# Side-chain replacements in a nanobody against ribonuclease VapC

A proline lay at the heart of the site, in a target loop beside a helical surface of mixed polar and nonpolar residues. The target was ribonuclease VapC from Verrucomicrobiota, possibly a single domain of it, and the binder was a nanobody of 120 residues. All structures and binding outcomes here were computed rather than measured.

Target sequence: MILIDSCIYIEHLRAGRDPAQVFAPYAQRHDLATCGVIRCEVIRGMRTPKARRALADYMDCLLYIPTLNNVWEAAEEVLWQTDRAGFKIPVTDAIIAVCAMKAGGAVLTKDKHFKAIPGLRVFEEFPG

Starting nanobody: QVQLQESGGGLVQPGGSLRLSCAASGLTDLAYSASWYRQAPGKERELVATTSRDGSYIQYADSVKGRFTISRDNAKNTVSLQMNSLKPEDTAVYYCNLTLEIKNLFYLYWGQGTQVTVSS

The predicted pose of the binder on its target:
């Protein structure tokens, strides 16, 4: 299971590439996933209602990892611990990371903040 | 109750090698992921190497790839970092981290750190 971070979507969109087409080759080898924070971050950047609807429809086809109370509680602990260890991690990145860890998966991202989170599997490119 | 003790730090010349060790006590049949972090004066703590619970995922910081190797001995609850071809920029306090998942919560354990100094 691979949780695709917002920056990966945005990178392809800015280059004029359709994320649905870019990710399609990897969907047979990996369970591709999303969560509420990622959807919010990606969808808010769509310039037209048509583009927004198309991307939302694609993301509805992904595995959805819900942000339940236990995700918030685990993120609270991770953030407290990482602050004491001298790391600055955005709350949204911590939520994304916890969603991936609880699902036994990894995060696909180019954001270096994720490498600072202990126990998280991080890929900068789709594996294998 | 989980306690970590790092060892193996010291002073070494550029190009030299050191082997860091992290011994865990207070663990009972718990699976964990293991990582080494380092912190140079005035900088944030950064990931050096990490290995997953089953060893299927291993990652290194770009600055140490090909020079450092993380390994673990689950029978002794020991995590090691072999550091070869050391450079002055590797000078830092090195910290061991173990991360455990118990009932959907993540418990982070840190050692007190061991100093590595690389200087001519």
């Amino acid at each position: 299971m691979i949780l695709i971070d917002s920056c990966i979507y945005i990178e392809h969109l800015r280059a004029g590439r359709d994320p649905a087409q870019v990710f399609a080759p990897y969907a047979q080898r990996h369970d591709l996933a999303t969560c509420g924070v990622i959807r919010c971050e990606v969808i808010r950047g769509m310039r037209t209602p048509k583009a927004r609807r198309a991307l939302a429809d694609y993301m509805d086809c992904l595995l959805y990892i819900p942000t339940l109370n236990n995700v918030w509680e685990a993120a609270e602990e991770v953030l407290w611990q990482t602050d004491r260890a001298g790391f600055k991690i955005p709350v949204t990145d911590a939520i994304i990371a916890v969603c991936a860890m609880k699902a036994g998966g990894a995060v696909l991202t180019k954001d270096k903040h994720f490498k600072a989170i202990p126990g998280l599997r991080v890929f900068e490119e789709f594996p294998g | 109750q989980v306690q970590l003790q790092e060892s193996g730090g010291g002073l070494v010349q550029p190009g030299g090698s050191l082997r860091l060790s992290c011994a865990a006590s207070g663990l009972t049949d718990l699976a964990y992921s293991a990582s080494w972090y380092r912190q140079a004066p005035g900088k944030e703590r950064e990931l050096v190497a990490t290995t997953s619970r089953d060893g299927s995922y291993i990652q290194y910081a770009d600055s140490v790839k090909g020079r450092f190797t993380i390994s673990r001995d689950n029978a002794k609850n020991t995590v090691s970092l072999q550091m070869n071809s050391l450079k002055p920029e590797d000078t830092a306090v090195y910290y061991c981290n173990l991360t455990l998942e118990i009932k959907n919560l993540f418990y982070l354990y840190w050692g007190q750190g061991t100093q590595v100094t690389v200087s001519s």

Numbering ran sequentially along each chain, not by an antibody scheme. In the starting model, the binder's Tyr37, Asn97, Leu108 and Trp110 surrounded that proline, the target's Pro118. Phe106 of the binder's CDR3 loop lay against the target's helices, while Tyr57 of CDR2 met the target's Arg121, Val122 and Phe123. Each mutant was built on the running best, initially this design.

## Tryptophan in place of Asn104 and Leu108

Tryptophan at both CDR3 positions brought no appreciable change in predicted binding. Asn104 had only grazed the target, whereas Trp104 lay against the target's Asn70 and hydrogen-bonded to Glu73. Trp108 kept the leucine's contacts with the target's Gln81 and Pro118 and added Val78, Thr82 and Ile117. Lost framework hydrogen bonds may have offset the extra packing, and the starting design was kept.

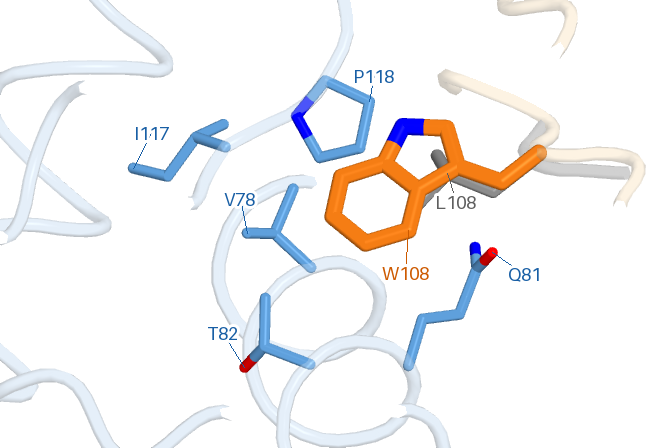
Tryptophan in place of Leu108 beside the target's Val78, Gln81, Thr82, Ile117 and Pro118, with the old side chain gray, the new one orange and target residues blue. Only one of the repeated predictions is pictured each time, with dashes for its possible hydrogen bonds; some don't hold up in repeat predictions, and the text doesn't count them.

## Threonine in place of Ser56, asparagine in place of Gln59

With Thr56 and Asn59 in CDR2, the binder's modelled hold was essentially unchanged. Before and after, position 56 only brushed the target's Arg121, and position 59 its Val122. Conservative changes at such marginal contacts probably had little to alter, and neither was kept.

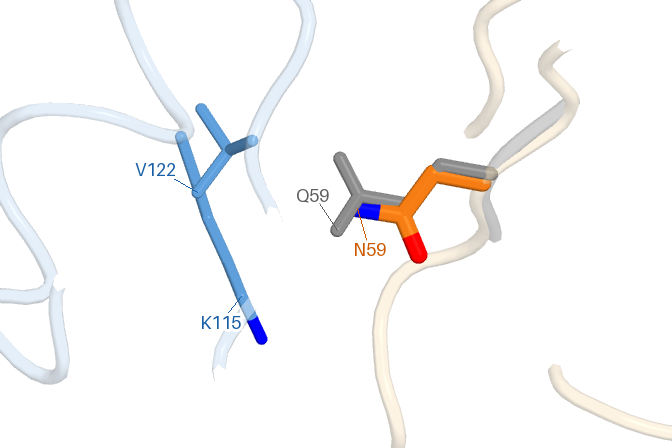
Asparagine in place of Gln59, with the target's Lys115 and Val122.

## Asparagine in place of Ser52

The binder with Asn52 in CDR2 was predicted to be comparable to the running best. Serine had made no consistent contact, and the longer amide just reached the target's Arg121. Elsewhere, the binder's Phe106 gained contact with the target's Val78, while its Tyr37 and Arg45 lost hydrogen bonds. Serine stayed.

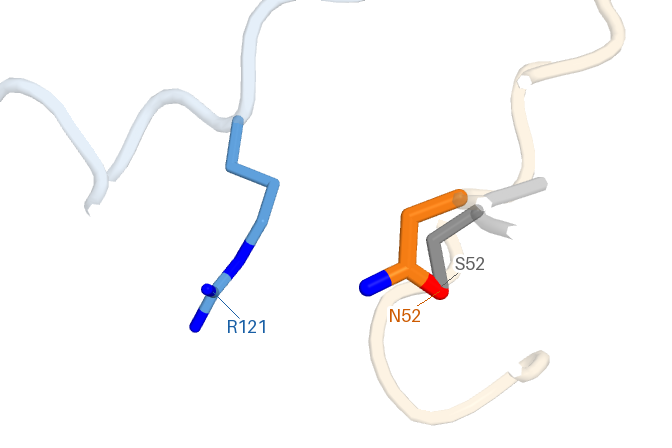
Asparagine in place of Ser52, with the target's Arg121.

## Valine in place of Ser33 and Asn104

With valine at both positions, computed affinity was far lower, and the mutant was discarded. No reliable complex emerged, although Ser33 in CDR1 had only skimmed the target's Gly119, and Asn104 its Asn70, Ala74 and Lys102. Such faint contacts did not explain the loss. Valine's branching may have disturbed either loop.

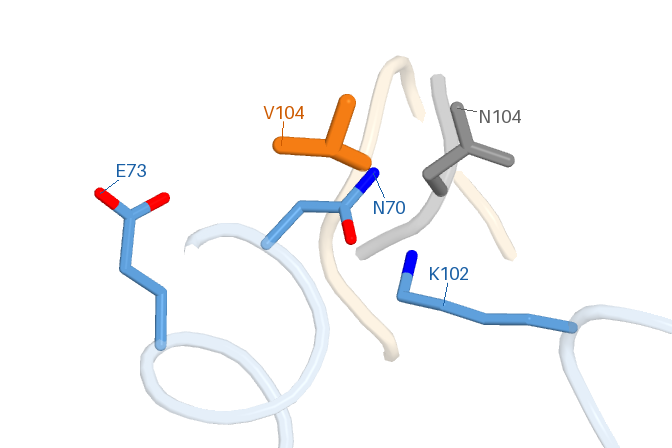
Valine in place of Asn104, with the target's Asn70, Glu73 and Lys102.

## Valine in place of Ser52, arginine in place of Phe106

Val52 and Arg106 made a far worse predicted binder, with no dependable pose, and were dropped. Ser52 had lacked a steady partner, but Phe106 had rested on the target's Ala74, Met101 and Lys102. A positive charge on that largely nonpolar patch, beside a lysine, was the likelier cause, though the pair was not separated.

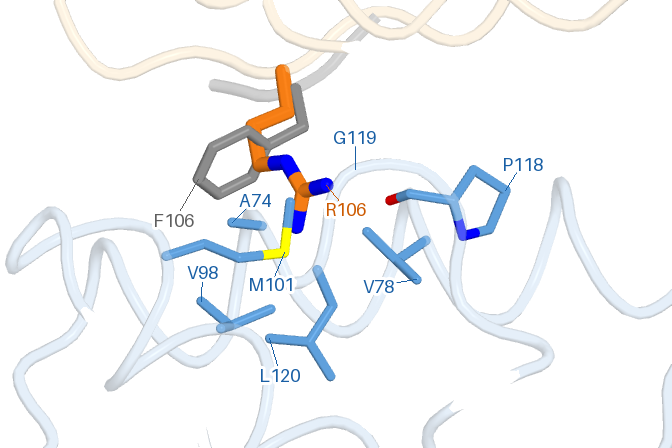
Arginine in place of Phe106, laid onto the earlier pose, near the target's Ala74, Val78, Val98 and Met101.

## Lysine in place of Leu108

In the Lys108 mutant, the predicted hold was far weaker, and leucine was retained. It had packed against the target's Gln81 and Pro118, whereas lysine yielded no credible complex. Because this replacement came alone, the loss belonged to position 108. Burying an ammonium group without an acidic partner probably cost too much.

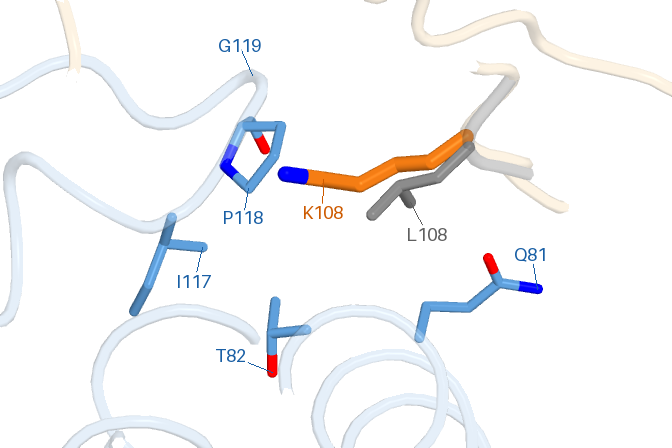
Lysine in place of Leu108, laid onto the earlier pose, near the target's Gln81, Thr82, Ile117 and Pro118.

## Glutamate in place of Phe106, tyrosine in place of Leu108

The binder with Glu106 and Tyr108 was predicted to be far weaker than the running best and was set aside. It had no trustworthy pose. Glutamate put a charge where a ring had covered the target's Ala74 and Met101, and tyrosine brought a hydroxyl to the site by Pro118. Either polar group might have been poorly accommodated.

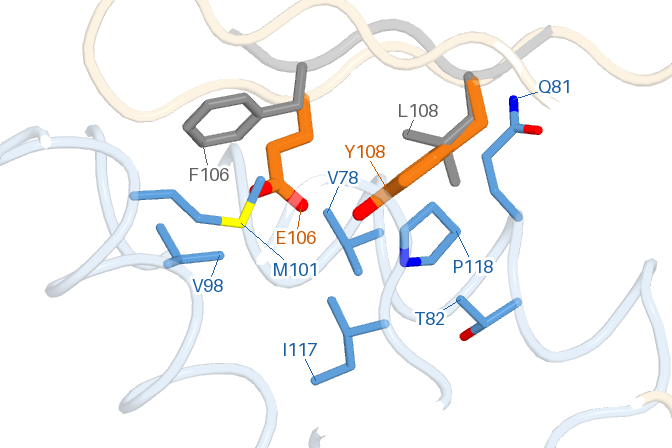
Glutamate in place of Phe106 and tyrosine in place of Leu108, laid onto the earlier pose, near the target's Val78, Gln81, Met101 and Pro118.

## Phenylalanine in place of Tyr57, glycine in place of Asn104

With Phe57 and Gly104, computed affinity was similar to that of the running best, which stood. Lacking the hydroxyl, Phe57 lost its hydrogen bond and packing with the target's Val122 but still lay on Arg121 and Phe123. New hydrogen bonds, from the binder's Gly104 backbone to the target's Lys102 and from its Gln59 to the Val122 backbone, may have compensated.

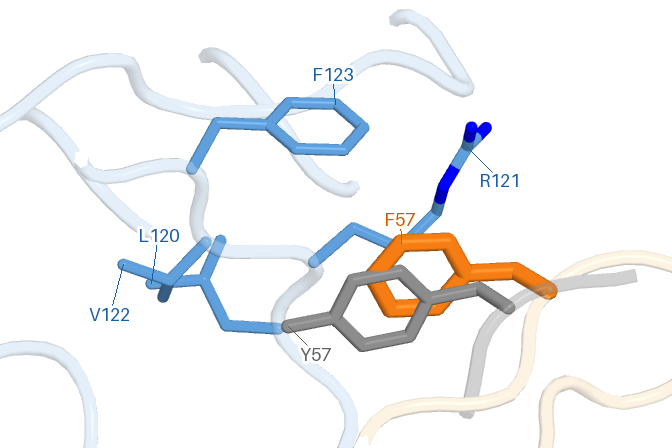
Phenylalanine in place of Tyr57, with the target's Leu120, Arg121, Val122 and Phe123.

## Aspartate in place of Glu101, asparagine in place of Phe106

Asp101 and Asn106 gave a far worse binder in the prediction and were not kept. No convincing complex formed. The binder's Glu101 had scarcely reached the target's Lys102, so suspicion fell mainly on position 106, where a small amide could hardly cover the surface the ring had occupied.

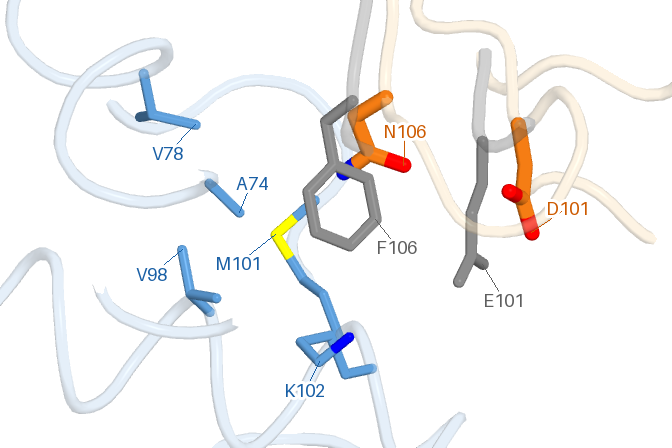
Asparagine in place of Phe106 and aspartate in place of Glu101, laid onto the earlier pose, near the target's Ala74, Val78, Met101 and Lys102.

## Tyrosine in place of Phe106, phenylalanine in place of Leu108

In the mutant with Tyr106 and Phe108, the modelled hold was far stronger, and it became the running best. Tyr106 kept the old ring's contacts, added the target's Val78 and hydrogen-bonded to the backbone of its Lys102. Phe108 extended the leucine's packing to the target's Val78 and Thr82, and the backbones of both new residues hydrogen-bonded to its Gln81.

The two rings appeared to cover the helical surface more fully while securing the loop, although neither could be credited alone. In the framework, Tyr37 moved its hydrogen bond from the backbone of the target's Ala116 to that of Lys115, and Arg45 lost its bond to Ala85.

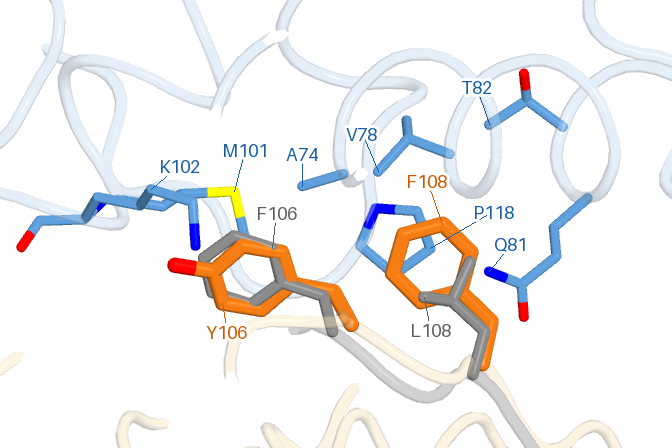
Tyrosine in place of Phe106 and phenylalanine in place of Leu108, with the target's Ala74, Val78, Gln81, Thr82, Met101, Lys102 and Pro118.

## Serine in place of Tyr57, threonine in place of Phe108

The binder with Ser57 and Thr108 was expected to be far weaker than the running best and was discarded. It could not be placed reliably. Small polar side chains had replaced one ring on the target's Arg121 and Phe123 and another between its Val78 and Pro118, presumably stripping packing from both areas.

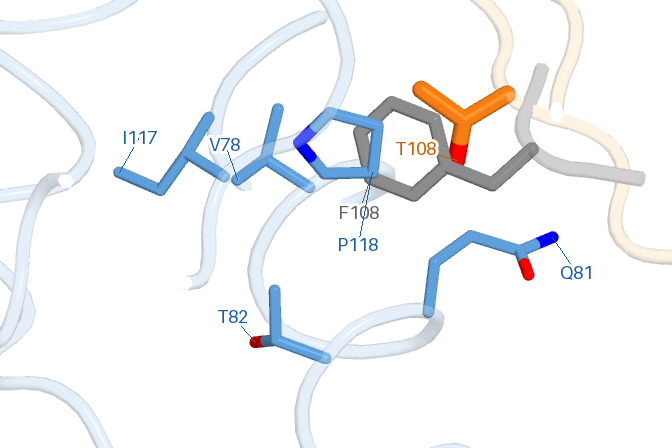
Threonine in place of Phe108, with the target's Val78, Gln81, Thr82, Ile117 and Pro118.

## Isoleucine in place of Leu105, tyrosine in place of Phe108

With Ile105 and Tyr108, predicted affinity was far lower, no firm pose remained, and the pair was dropped. Leu105 had lain on the target's Ala74, and isoleucine merely shifted its branch point. Tyr108 had now appeared in both this loss and an earlier one, suggesting that its hydroxyl fitted poorly, but each time another replacement could have been responsible.

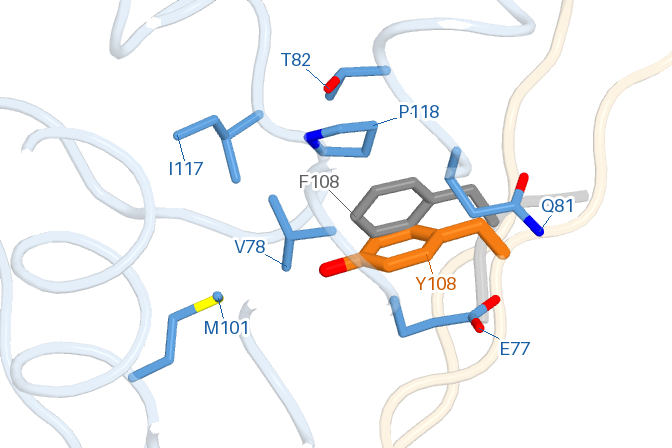
Tyrosine in place of Phe108, with the target's Glu77, Val78, Gln81, Thr82 and Pro118.

## Aspartate in place of Ser33

Asp33 made a better predicted binder and was carried into the running best. Where serine had only skimmed the target's Gly119, aspartate packed against it, and the binder's Tyr57 regained packing on the target's Val122. Glycine leaves the backbone exposed, so the slightly longer side chain may have closed a gap. No salt bridge appeared to account for the gain.

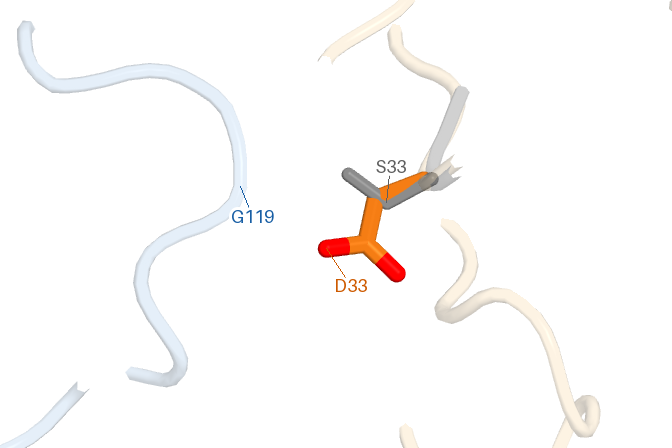
Aspartate in place of Ser33, with the target's Gly119.

## Leucine in place of Asn97, phenylalanine in place of Tyr107

With Leu97 and Phe107 in CDR3, the computed hold was weaker, and neither was kept. Leucine still touched the target's Pro118, and Phe107 settled on its Glu77, which tyrosine had only brushed. However, the binder's Tyr37 and Trp110 lost contact with Pro118, and Tyr37 lost its hydrogen bond to the target's Lys115. Leucine may have crowded these framework rings away.

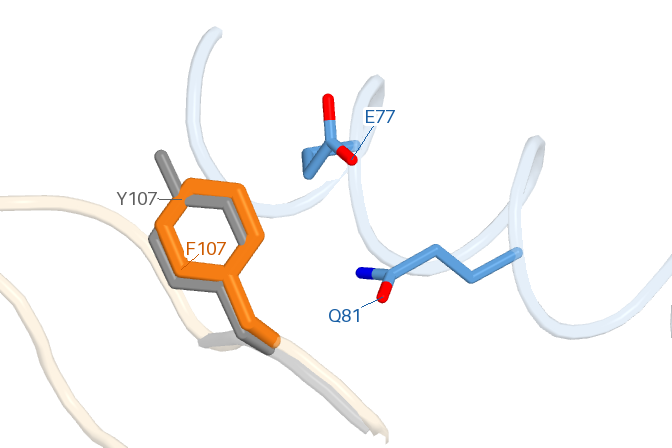
Phenylalanine in place of Tyr107, with the target's Glu77 and Gln81.

## Tyrosine in place of Asn97, isoleucine in place of Phe108

The binder with Tyr97 and Ile108 was modelled as far weaker than the running best and was set aside. Both original residues had touched the target's Pro118, and the mutant found no reliable pose. Tyrosine may have been too bulky there, or isoleucine too short to span the surface the phenyl ring had covered.

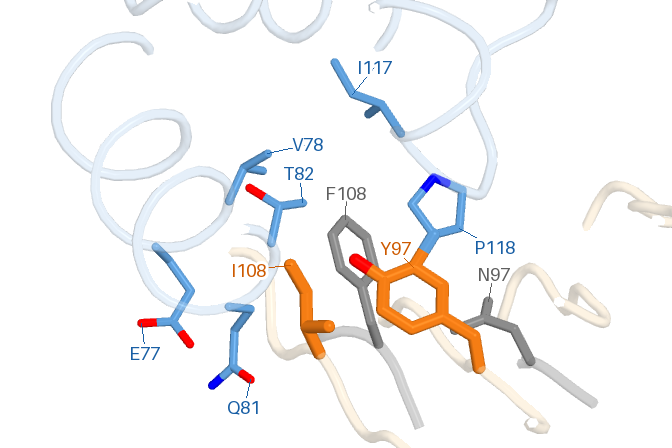
Isoleucine in place of Phe108 and tyrosine in place of Asn97, with the target's Val78, Gln81, Thr82 and Pro118.

## Aspartate in place of Asn97, valine in place of Tyr107

With Asp97 and Val107, predicted affinity was far lower, so the running best stood. Aspartate lost the asparagine's contact with the target's Pro118. Position 107, formerly near the target's Glu77 and Gln81, now lay on its Gly119 and Arg121, suggesting a shifted pose. The binder's Tyr57, Leu105 and Phe108 all lost packing. A charge beside the proline was one possible cause.

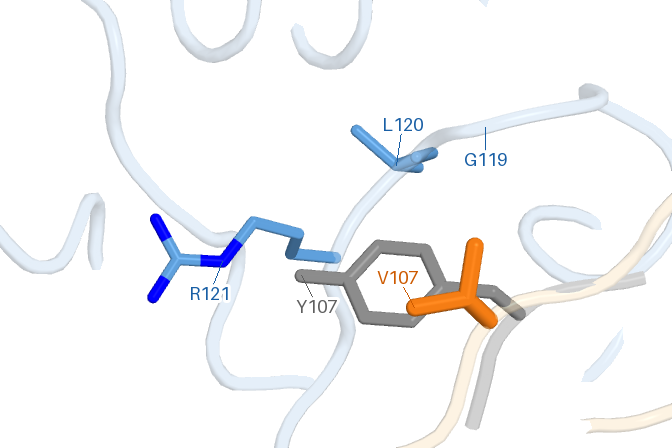
Valine in place of Tyr107, with the old binder laid onto the new pose, near the target's Gly119, Leu120 and Arg121.

## Arginine in place of Asn97, alanine in place of Asn104

Arg97 and Ala104 produced a far worse predicted binder, without a credible complex, and were dropped. Asn104 had by now been bonding to the target's Lys102 through its backbone, which alanine could in principle also do. The long, charged arginine beside the target's Pro118 was the likelier cause, though it was not tested alone.

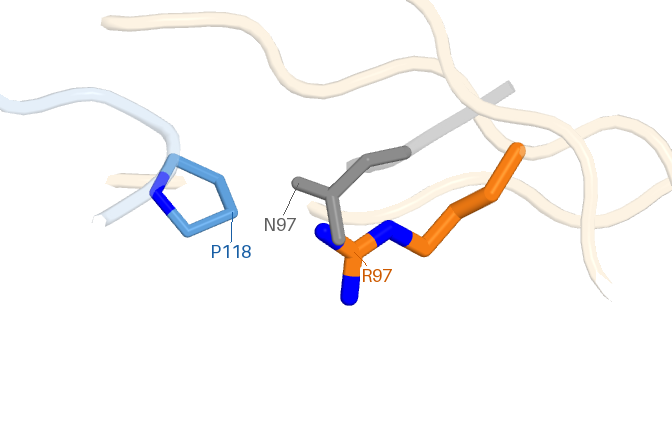
Arginine in place of Asn97, with the target's Pro118.

## Serine in place of Thr99, glycine in place of Asn104

In the mutant with Ser99 and Gly104, the predicted hold was stronger, and both CDR3 replacements were kept. Threonine had packed on the target's Pro118 and Gly119. Serine gave up Gly119 but hydrogen-bonded to the Pro118 backbone, perhaps because losing a methyl group freed its hydroxyl to turn. Gly104 preserved the backbone bond to the target's Lys102. Their separate contributions were unknown.

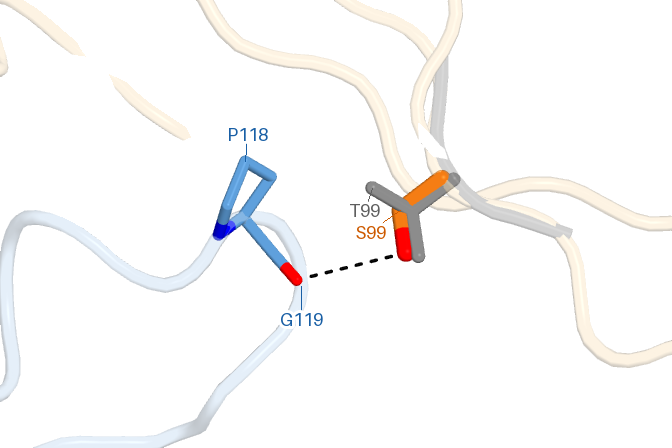
Serine in place of Thr99, with the target's Pro118 and Gly119.

## What the predictions favored

This last mutant was the best overall, with a confidently modelled interface and far better predicted binding than the start. It carried Asp33, Ser99, Gly104, Tyr106 and Phe108.

Final nanobody: QVQLQESGGGLVQPGGSLRLSCAASGLTDLAYDASWYRQAPGKERELVATTSRDGSYIQYADSVKGRFTISRDNAKNTVSLQMNSLKPEDTAVYYCNLSLEIKGLYYFYWGQGTQVTVSS

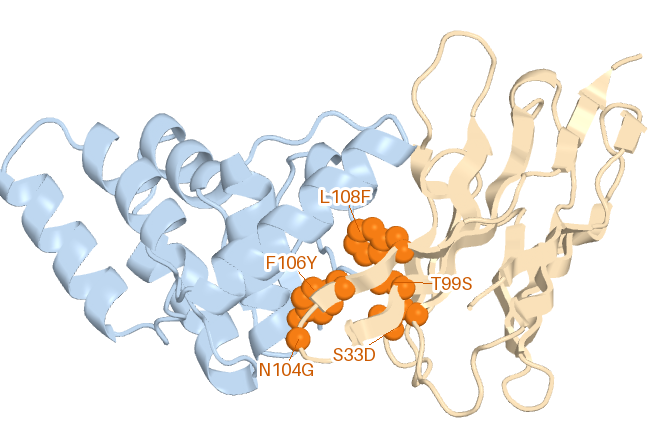
The whole final complex, with the target pale blue, the binder pale orange and side chains that differ from the start as orange spheres.

On the target's helices, the predictions favored two aromatic binder residues: tyrosine at 106 over Ala74, Val78, Met101 and Lys102, and phenylalanine at 108 between Val78, Thr82 and Pro118, both with backbone bonds to Gln81. Around the target's Pro118 and Gly119, they favored compact polar side chains in Asp33, Asn97 and Ser99, flanked by the framework rings of Tyr37 and Trp110, which also covered the target's Phe87. In the final model, the target's Arg121 met the ring of the binder's Tyr57, hydrogen bonds from its Ser52 and Ser56, and a salt bridge from its Asp54. Position 104 bonded through its backbone and needed no side chain.

The clearest thing to avoid was lysine at binder position 108. Paired replacements also argued, less firmly, against tyrosine, threonine or isoleucine there, against charged or small polar residues at 106, and against replacing Asn97 with anything bulkier or charged.